Substitutions in a nanobody against a bacterial cytosolic protein

The target is a cytosolic protein from bacteria, and the binder is a nanobody; residues are numbered sequentially along each chain.
Target sequence: MDHANIGDFTRNPRTGEISKMSGGGHGQDNIDFLEQNGIEYNIELTYPNGVRVGNVPGHKSKGKRTGTGQAWFPETWTKEDIRKSGEYVANMPDHVNVADGVTIFGEYNGVRVGVIKTNGEIGTIFPDDMMQP
Starting nanobody, the first reference: QVQLVESGGRLVQTGGSLRLSCAASGDTSSIIGLGWFRQAPGKEREFVAAIDLATGSTYYADSVAGRFTISRDNAKNTVALQMNSLKPEDTAIYYCAAKVPLPYGGSALYWGQGTQVTVSS

Folding the sequences together gives this model.
């Protein structure tokens, strides 16, 4: 759950200090952590339901450094809301037999949520960047 | 390497109709969603409509629901937006967008150059 909410970060091997965001990080706790550590992020689009879309220029993954490669759940969503949304989407009847690595989508509490399974379990939970209600 | 080209924007009268088109080219096999956003002067870009290419489901902003229809031609990499009952507040640059999955989850949106729609009162 920390992957989807606060995200993953590399560390400077010399000092042990936080270096680059490397994955996940779709909750407000990610944004709070980025600000706390002086890591730049940009919001390019905010949906009426509170989903935010943008980028993290210092991200390890090139696709998330500019434009709209990173999305965040609404500010009011907690780690538990994110977890429940992923479980809800993964357990929808049409999704129960979907293979690992295939992105599945569902709506939870007014947010369109994407899920990717890994080894039959929830691996990735993120808000959709295009089709929010 | 997705390219999107919008067409069809023009000046129309209030109550009129207009059809926008968007042609996708390049690596189109990775596209999982197509849609439209718009941006009026001095405002943020906002969602208008989208179609999920896996399910065929369509999505609309509340402000356009019942007036606009998004459709896809499966034999062409083209998405269209039929706009009926146009209002002055629909005046904006309309951008086509393609949703492409990123490794390890999430997606990125690729944008066209935009086409201007102006609705006269």
């Amino acid at each position: 759950m920390d992957h989807a909410n606060i995200g993953d970060f590399t560390r400077n091997p010399r000092t042990g200090e936080i270096s680059k965001m490397s994955g996940g990080g779709h909750g407000q706790d990610n944004i709070d952590f980025l600000e706390q550590n002086g890591i730049e992020y940009n919001i390019e689009l905010t949906y009426p339901n509170g989903v935010r879309v943008g980028n993290v220029p210092g991200h390890k993954s090139k696709g998330k450094r500019t434009g709209t490669g990173q999305a965040w759940f609404p500010e009011t969503w907690t780690k538990e809301d994110i977890r429940k949304s992923g479980e809800y989407v993964a357990n929808m009847p049409d999704h129960v037999n979907v293979a690992d690595g295939v992105t599945i989508f569902g709506e939870y509490n007014g947010v369109r949520v994407g899920v990717i399974k890994t080894n039959g379990e929830i691996g990735t939970i993120f808000p959709d960047d295009m089709m929010q209600p | 390497q997705v390219q999107l080209v919008e067409s069809g924007g023009r000046l129309v009268q209030t109550g009129g109709s207009l059809r926008l088109s968007c042609a996708a080219s390049g690596d189109t096999s990775s596209i999982i969603g197509l849609g439209w956003f718009r941006q009026a002067p001095g405002k943020e870009r906002e969602f208008v409509a989208a179609i999920d290419l896996a399910t065929g489901s369509t999505y609309y902003a509340d402000s356009v629901a019942g007036r606009f229809t998004i459709s896809r031609d499966n034999a062409k990499n083209t998405v269209a937006l039929q706009m009926n009952s146009l209002k002055p507040e629909d005046t904006a640059i309309y951008y086509c967008a393609a949703k492409v999955p990123l490794p390890y989850g999430g997606s990125a949106l690729y944008w066209g150059q935009g086409t201007q729609v102006t609705v006269s009162s």
All structures and all changes in binding described here are computed predictions; none has been measured.

Q: D52 sits in the nanobody's CDR2, where it forms a salt bridge with the target's R112 and packs against M131. G105, in CDR3, makes only light contact with K64 and I116. What happens in the mutant D52F + G105L?

A: The pair is predicted to be harmful. F52 now packs on the target's M130 and M131, but the salt bridge with R112 is gone, and Y59 of the binder loses its hydrogen bond to the same arginine. L105 gains a backbone hydrogen bond to K64, while L109 loses its own to T68. A likely reason for the weaker result is that phenylalanine has no charge to offer R112, although the two substitutions are not separated here. The reference stays as it is.

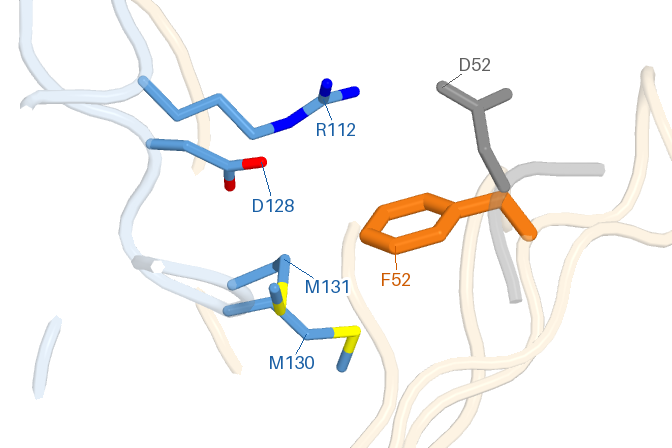
Close-up of D52F with the target's R112, D128, M130 and M131; the old side chain is gray, the new one orange and the target's residues blue. Each close-up shows one of several predicted models, with close polar atoms joined by dashes; the discussion ignores those that don't recur across predictions.

Q: L109, near the end of CDR3, packs on the target's D129 and M130, and its backbone hydrogen-bonds to T68. G106 lies close to F126 with little contact. How does the mutant G106M + L109Y compare with the reference?

A: Predicted binding is much weaker. The model does not settle on a reliable placement for the mutant, so there are no new contacts to read. Both substitutions add bulk to this part of CDR3, and crowding is a plausible cause, but the result cannot be assigned to either one. The reference is kept.

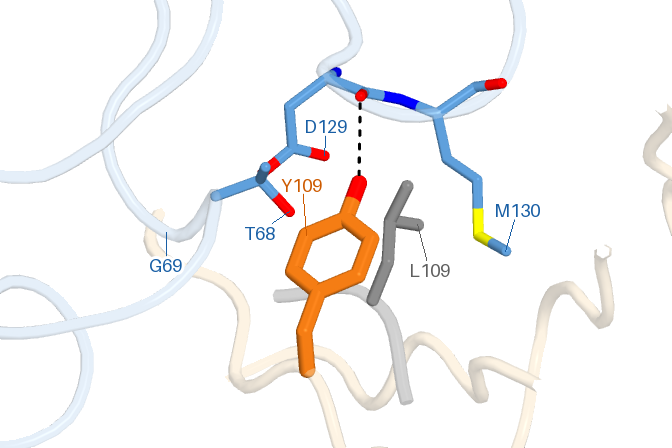
Close-up of L109Y with the target's T68, G69, D129 and M130.

Q: S107 in CDR3 hydrogen-bonds to the target's D129, and I51 in CDR2 only grazes M131. What does the mutant I51F + S107G do?

A: It is predicted to impair binding. F51 touches M131 as lightly as isoleucine did. G107 stays near T68, G69 and D129 but no longer hydrogen-bonds to D129, probably because glycine has no side chain to do so. K99 picks up a salt bridge with D129, while A50 loses its packing on M131 and L102 its packing on K64. The reference does not change.

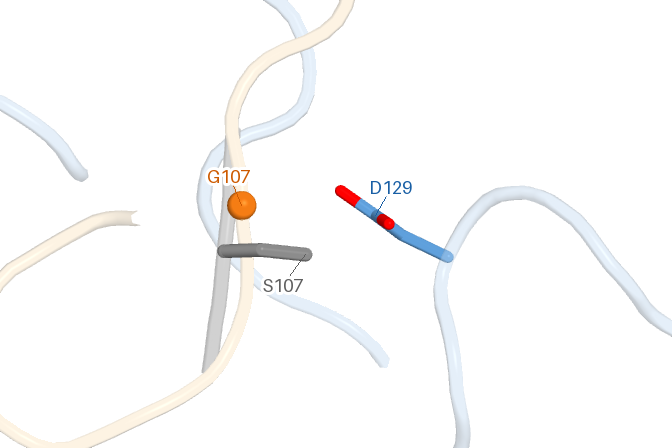
Close-up of S107G with the target's D129.

Q: L102, in CDR3, packs on the target's K64 and G69. What if it becomes the more flexible methionine while G106 gains a polar side chain, in the mutant L102M + G106N?

A: This mutant is predicted to bind more weakly than the reference. N106 does gain something, a side-chain hydrogen bond to the backbone of the target's G69. M102, however, moves its packing to G63 and gives up K64 and G69. The new hydrogen bond apparently does not make up for what changes around it, though the contacts do not show which substitution costs more. The reference remains in place.

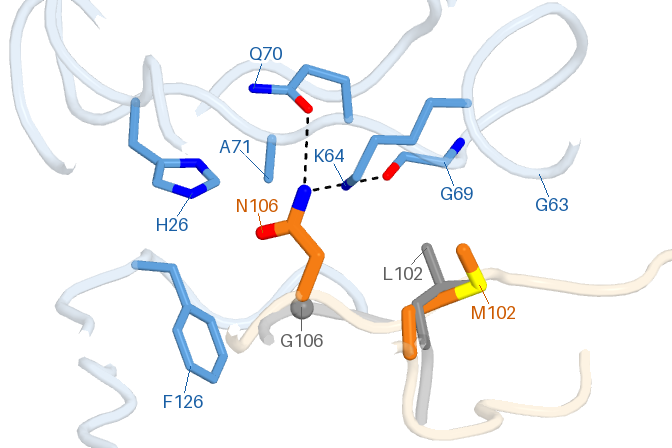
Close-up of G106N and L102M with the target's H26, G63, K64, G69, Q70, A71 and F126.

Q: The same leucine can also be swapped for an acid, which might be expected to suit K64. How does the mutant L102D + S107W fare, with a large aromatic ring replacing the serine that faces D129?

A: Badly: the combination is predicted to be strongly harmful. No dependable placement emerges, so it is unknown whether D102 would reach K64. Tryptophan is far larger than serine and may not fit beside D129, but the loss of the greasy leucine could matter as much. The reference stands.

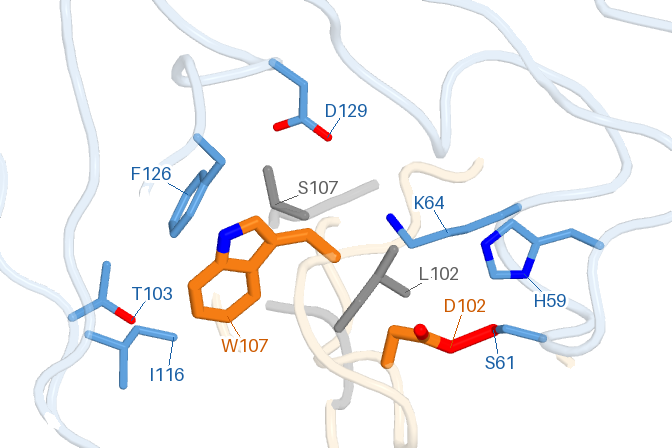
Close-up of S107W and L102D with the target's H59, S61, K64, T103, I116, F126 and D129.

Q: Serine is small and polar but uncharged. Can it stand in for D52, the partner of the target's R112, when S107 becomes proline at the same time, in the mutant D52S + S107P?

A: Predicted binding falls a long way. The model gives no trustworthy placement, so the fate of each contact is unknown. Serine cannot supply the negative charge that pairs with R112, and proline cannot supply the side-chain hydrogen bond to D129; either loss, or both, may contribute. The reference is unchanged.

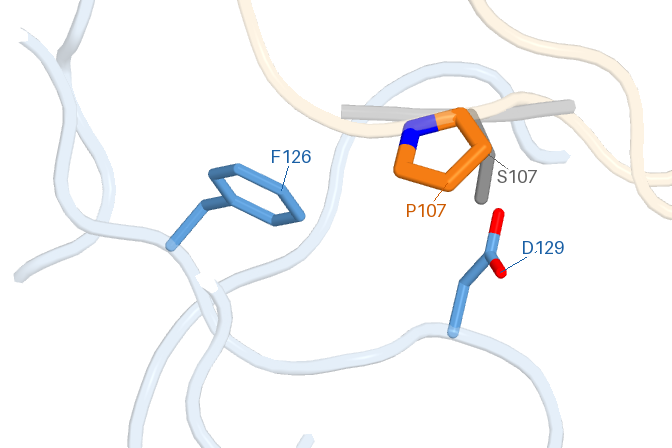
Close-up of S107P with the target's F126 and D129.

Q: What does L109 contribute by itself? The mutant L109T changes only this residue, replacing a greasy side chain with a shorter, more polar one.

A: The single substitution is predicted to be very harmful. Leucine packs on the target's D129 and M130, and threonine offers less greasy surface for M130, which is the likeliest reason. The mutant's own contacts cannot be checked, because its placement is not reliable. The reference holds.

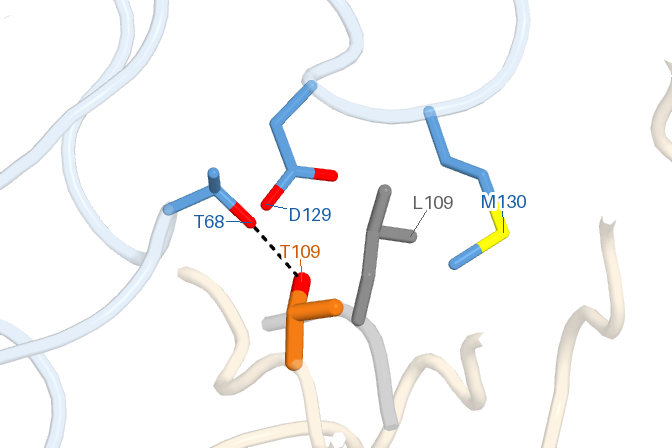
Close-up of L109T with the target's T68, D129 and M130.

Q: S107 faces an acidic stretch of the target, D128 and D129. Does a positive charge there help, in the mutant S107R?

A: No, this substitution is predicted to impair binding severely. Charge alone would seem to favor arginine beside D129, so its much greater size is the more likely problem. That remains a guess, since the model finds no placement it can support. The reference is retained.

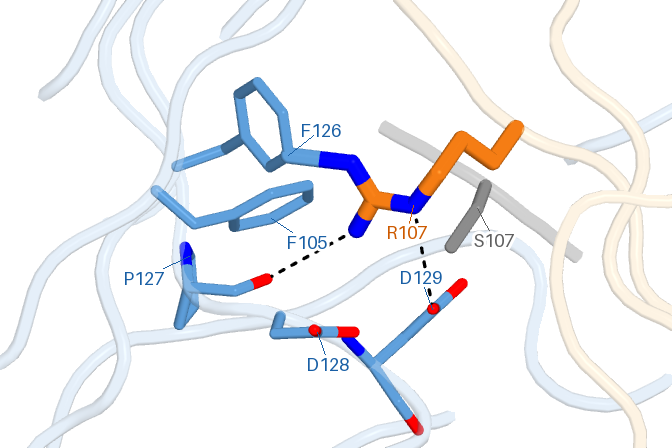
Close-up of S107R with the target's F105, F126, P127, D128 and D129.

Q: G33 in CDR1 lies lightly against the target's M130 and M131, close to where D52 works. What becomes of the mutant G33V + D52W, which enlarges both positions?

A: It is predicted to bind far more weakly. Tryptophan lacks the charge that D52 offers R112, and valine adds bulk where glycine left room. Either could be responsible, and with no reliable placement the two cannot be told apart. The reference carries on.

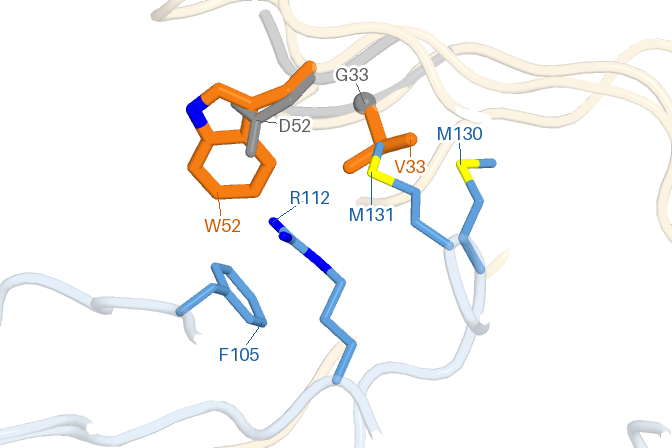
Close-up of D52W and G33V, with the mutant laid onto the earlier design's pose, and the target's F105, R112, M130 and M131.

Q: G105L returns, this time with A108G in place of the CDR2 change. A108 is a CDR3 residue that only grazes the target's T68 and D129. How does the mutant G105L + A108G score?

A: The pair is predicted to be harmless, leaving binding about where it was. L105 packs on K64 and hydrogen-bonds to it through its backbone, and G108 makes a backbone hydrogen bond to D129. Against that, L109 loses its backbone hydrogen bond to T68. These gains and losses may roughly cancel. With no clear advantage, the mutant is not carried forward.

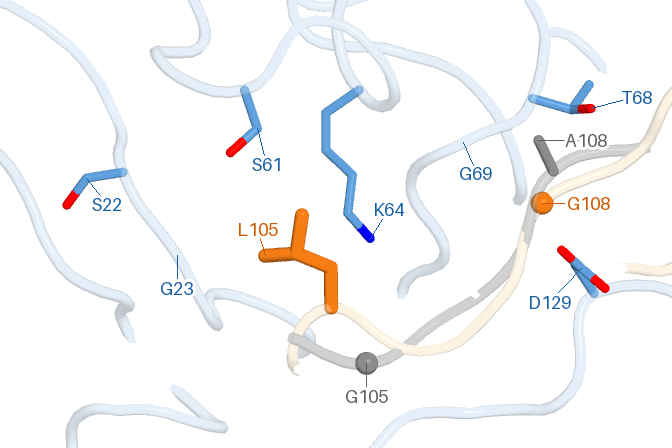
Close-up of G105L and A108G with the target's S22, G23, S61, K64, T68, G69 and D129.

Q: Y104 in CDR3 has no steady contact with the target. What if it becomes leucine while S107 becomes threonine, another small side chain with a hydroxyl, in the mutant Y104L + S107T?

A: Predicted binding is stronger. T107 keeps the hydrogen bond to D129, as its hydroxyl would allow, and the backbone of A108 now hydrogen-bonds to D129 as well. L104 only brushes S61, while F37 gains packing on Y47. The improvement belongs to the pair, since neither substitution is tested alone. This mutant becomes the new reference.

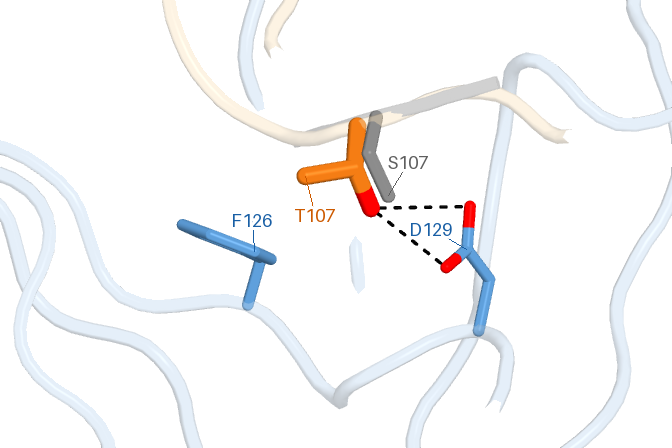
Close-up of S107T with the target's F126 and D129.

Q: G35 in CDR1 and A97 at the start of CDR3 are small residues that lightly touch the target's M130. Does the mutant G35V + A97I, with more greasy surface at both, gain from that methionine?

A: On the contrary, it is predicted to be severely harmful. More greasy surface might look attractive beside M130, but there may be no room for it. The mutant has no dependable placement, so this cannot be confirmed, nor can the blame be divided. The reference keeps Y104L + S107T and nothing more.

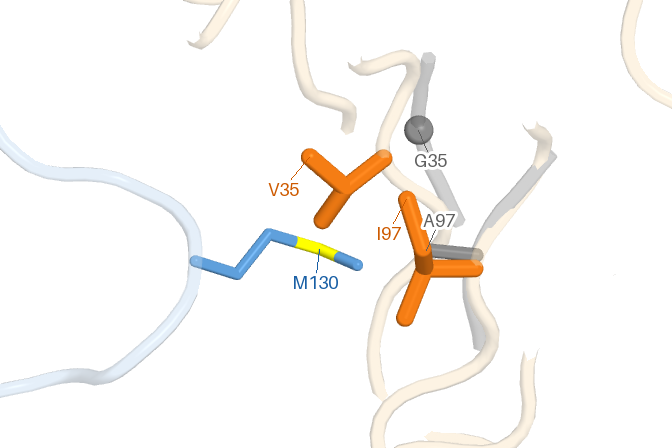
Close-up of G35V and A97I, with the mutant laid onto the earlier design's pose, and the target's M130.

Q: G105 still sits beside the target's K64 without a side chain to use. What does an acid do there, in the mutant G105D?

A: This single substitution is predicted to improve binding. D105 forms a salt bridge with K64, packs on it and adds a backbone hydrogen bond to it; a negative charge beside a lysine is the natural explanation. I32 and K99 also begin to pack on F105. Some contacts disappear, including F37 on Y47 and the backbone hydrogen bond from A108 to D129, yet the balance is favorable. G105D joins the reference.

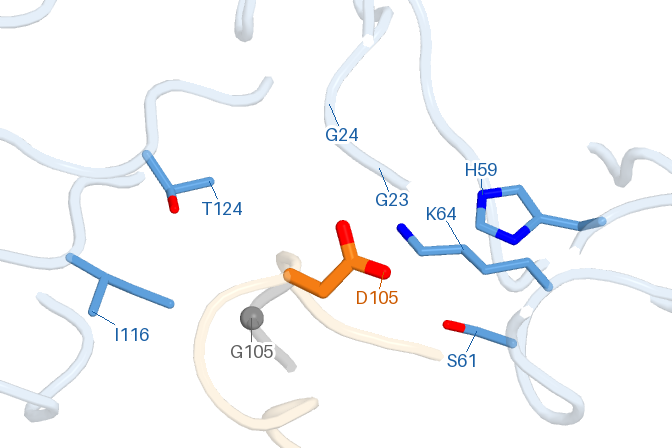
Close-up of G105D with the target's G23, G24, H59, S61, K64, I116 and T124.

Q: I32 in CDR1 packs on the target's F105, while L104 only skims I116 and T124. What follows when each takes the other's identity, in the mutant I32L + L104I?

A: The exchange is predicted to be helpful. L32 packs on T103 as well as F105, and I104 now packs on S61. Nearby, R45 gains packing on L45, L102 on G69 and D105 on T124. Leucine and isoleucine are equally greasy and differ only in shape, so a better fit is the probable reason, shared between the two positions. The mutant is the new reference.

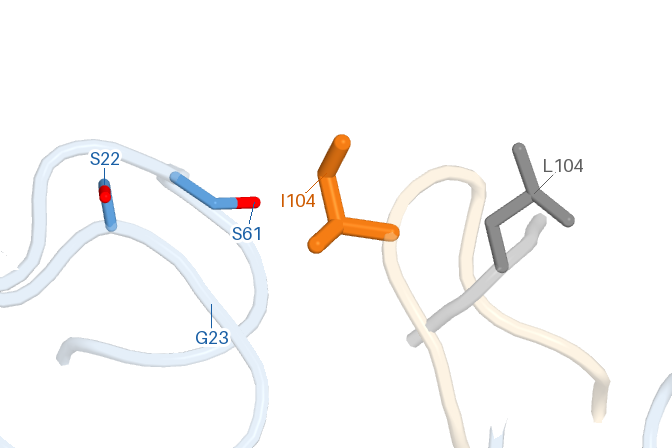
Close-up of L104I, with the old binder laid onto the new pose, and the target's S22, G23 and S61.

Q: K99 in CDR3 has a mixed setting: it forms a salt bridge with the target's D128 and packs on F105, D128 and M130, but it also lies close to R112, which has the same charge. S57 in CDR2 has no steady contact. How does the mutant S57R + K99L do?

A: It is predicted to be harmless, with binding about the same. R57 gains a salt bridge with the target's E107, while L99 gives up the one with D128 and packs on D129 and M130. Losing a favorable charge pair and an unfavorable one together may explain why so little changes. The reference is not replaced.

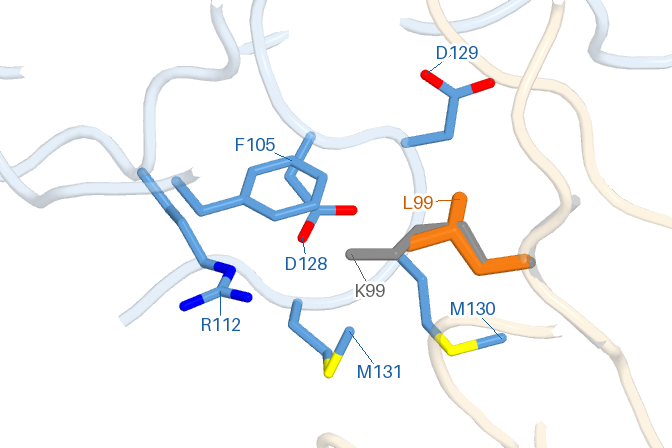
Close-up of K99L with the target's F105, R112, D128, D129, M130 and M131.

Q: Does K99L behave differently without the new arginine? The mutant K99L answers that directly.

A: Hardly at all: predicted binding again stays level with the reference. L99 packs on F105, D129 and M130, so greasy contact appears to stand in for the lost salt bridge with D128. It also follows that S57R adds no visible benefit in the previous mutant, despite its salt bridge. Lysine stays in the reference.

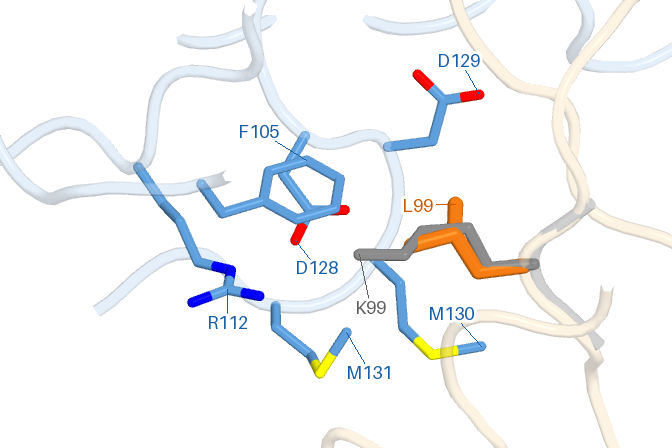
Close-up of K99L by itself, with the target's F105, R112, D128, D129, M130 and M131.

Q: A108 hydrogen-bonds to the target's D129 through its backbone. Is its small side chain needed, or will glycine do, in the mutant A108G?

A: Glycine is predicted to be harmless here, with no real change in binding. The hydrogen bond to D129 persists, as expected of one made by the backbone. W111 gains a hydrogen bond to T68, while L32 loses its packing on F105 and R45 its packing on L45. The reference keeps alanine.

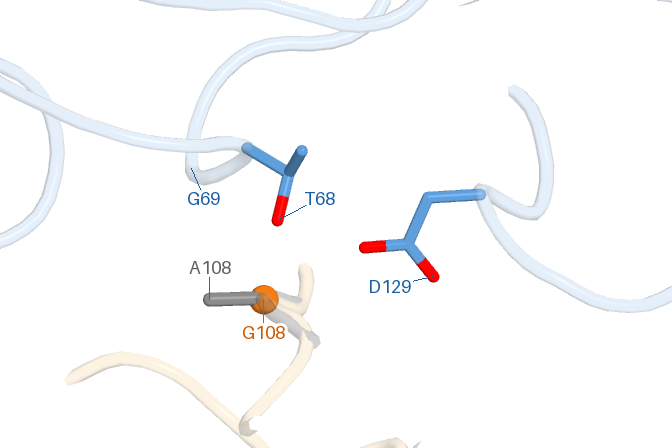
Close-up of A108G with the target's T68, G69 and D129.

Q: G33 lies against the target's two methionines, M130 and M131. Can a large aromatic side chain make use of them, in the mutant G33Y?

A: The substitution is predicted to be highly damaging, even though Y33 does pack on both methionines. F47 also gains packing on M131, and K99 a salt bridge with D129. In exchange, L32 loses its packing on T103 and F105, and R45 on L45. The bulky ring may disturb its surroundings, but the contacts alone do not account for so large a drop. The reference is unchanged.

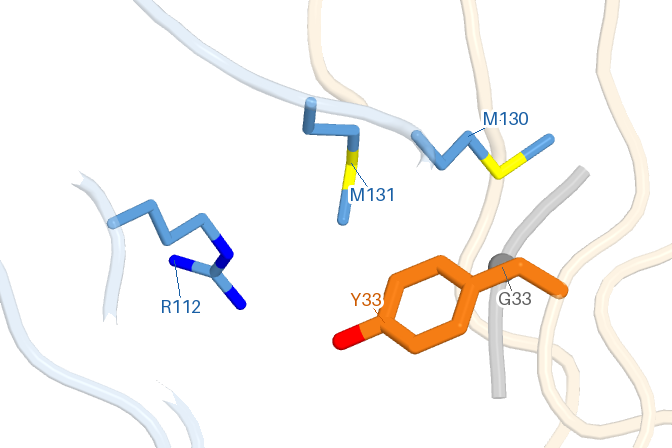
Close-up of G33Y with the target's R112, M130 and M131.

Q: Which design is the best overall, and how does it differ from the start?

A: It is the reference that came out of I32L + L104I. Relative to the starting nanobody it carries I32L, Y104I, G105D and S107T, and its predicted binding is far stronger.
Final nanobody sequence: QVQLVESGGRLVQTGGSLRLSCAASGDTSSILGLGWFRQAPGKEREFVAAIDLATGSTYYADSVAGRFTISRDNAKNTVALQMNSLKPEDTAIYYCAAKVPLPIDGTALYWGQGTQVTVSS

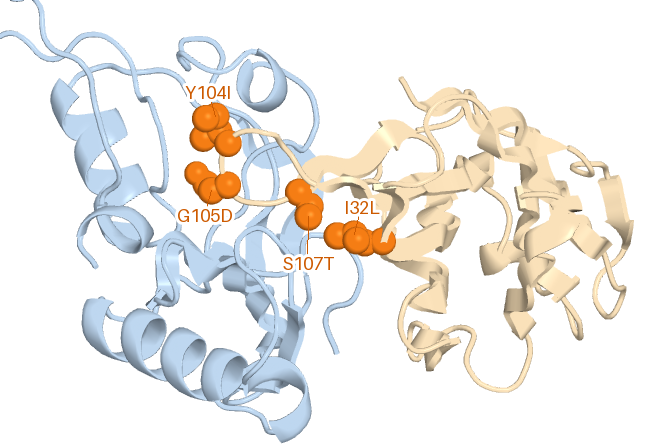
The whole final complex, with the target in pale blue, the binder in pale orange and the side chains that differ from the start as orange spheres.

Q: What, then, does this target want from a binder?

A: The predictions favor a CDR3 that matches charge, size and greasiness position by position. At 105, an acid suits K64: G105D helps by itself, and in the final model D105 also hydrogen-bonds to H26 and to the backbone of G24. At 107, a small side chain with a hydroxyl suits D129. Serine and threonine both keep that hydrogen bond, arginine alone is very harmful, and glycine, proline and tryptophan all appear in weaker mutants, though never alone. At 109, leucine is the side chain to keep, since threonine alone costs a great deal.

Other preferences are less certain. Leucine at 102 looks worth keeping, but methionine and aspartate were tried there only with partners. An acid at 52 suits R112, and every mutant that loses it is predicted to be weaker, again always with a second substitution. Leucine at 32 and isoleucine at 104 help as a pair. Position 99 accepts lysine or leucine, and position 108 accepts alanine or glycine.

What to avoid is bulk at G33, where tyrosine alone is very harmful, and probably at G35 and A97, which were enlarged only together. The target's methionines may look like an invitation to add greasy surface, but new contact with them does not guarantee stronger predicted binding. F47, A50 and Y59 also touch the target in the final model, but no mutant changes them, so their importance remains open.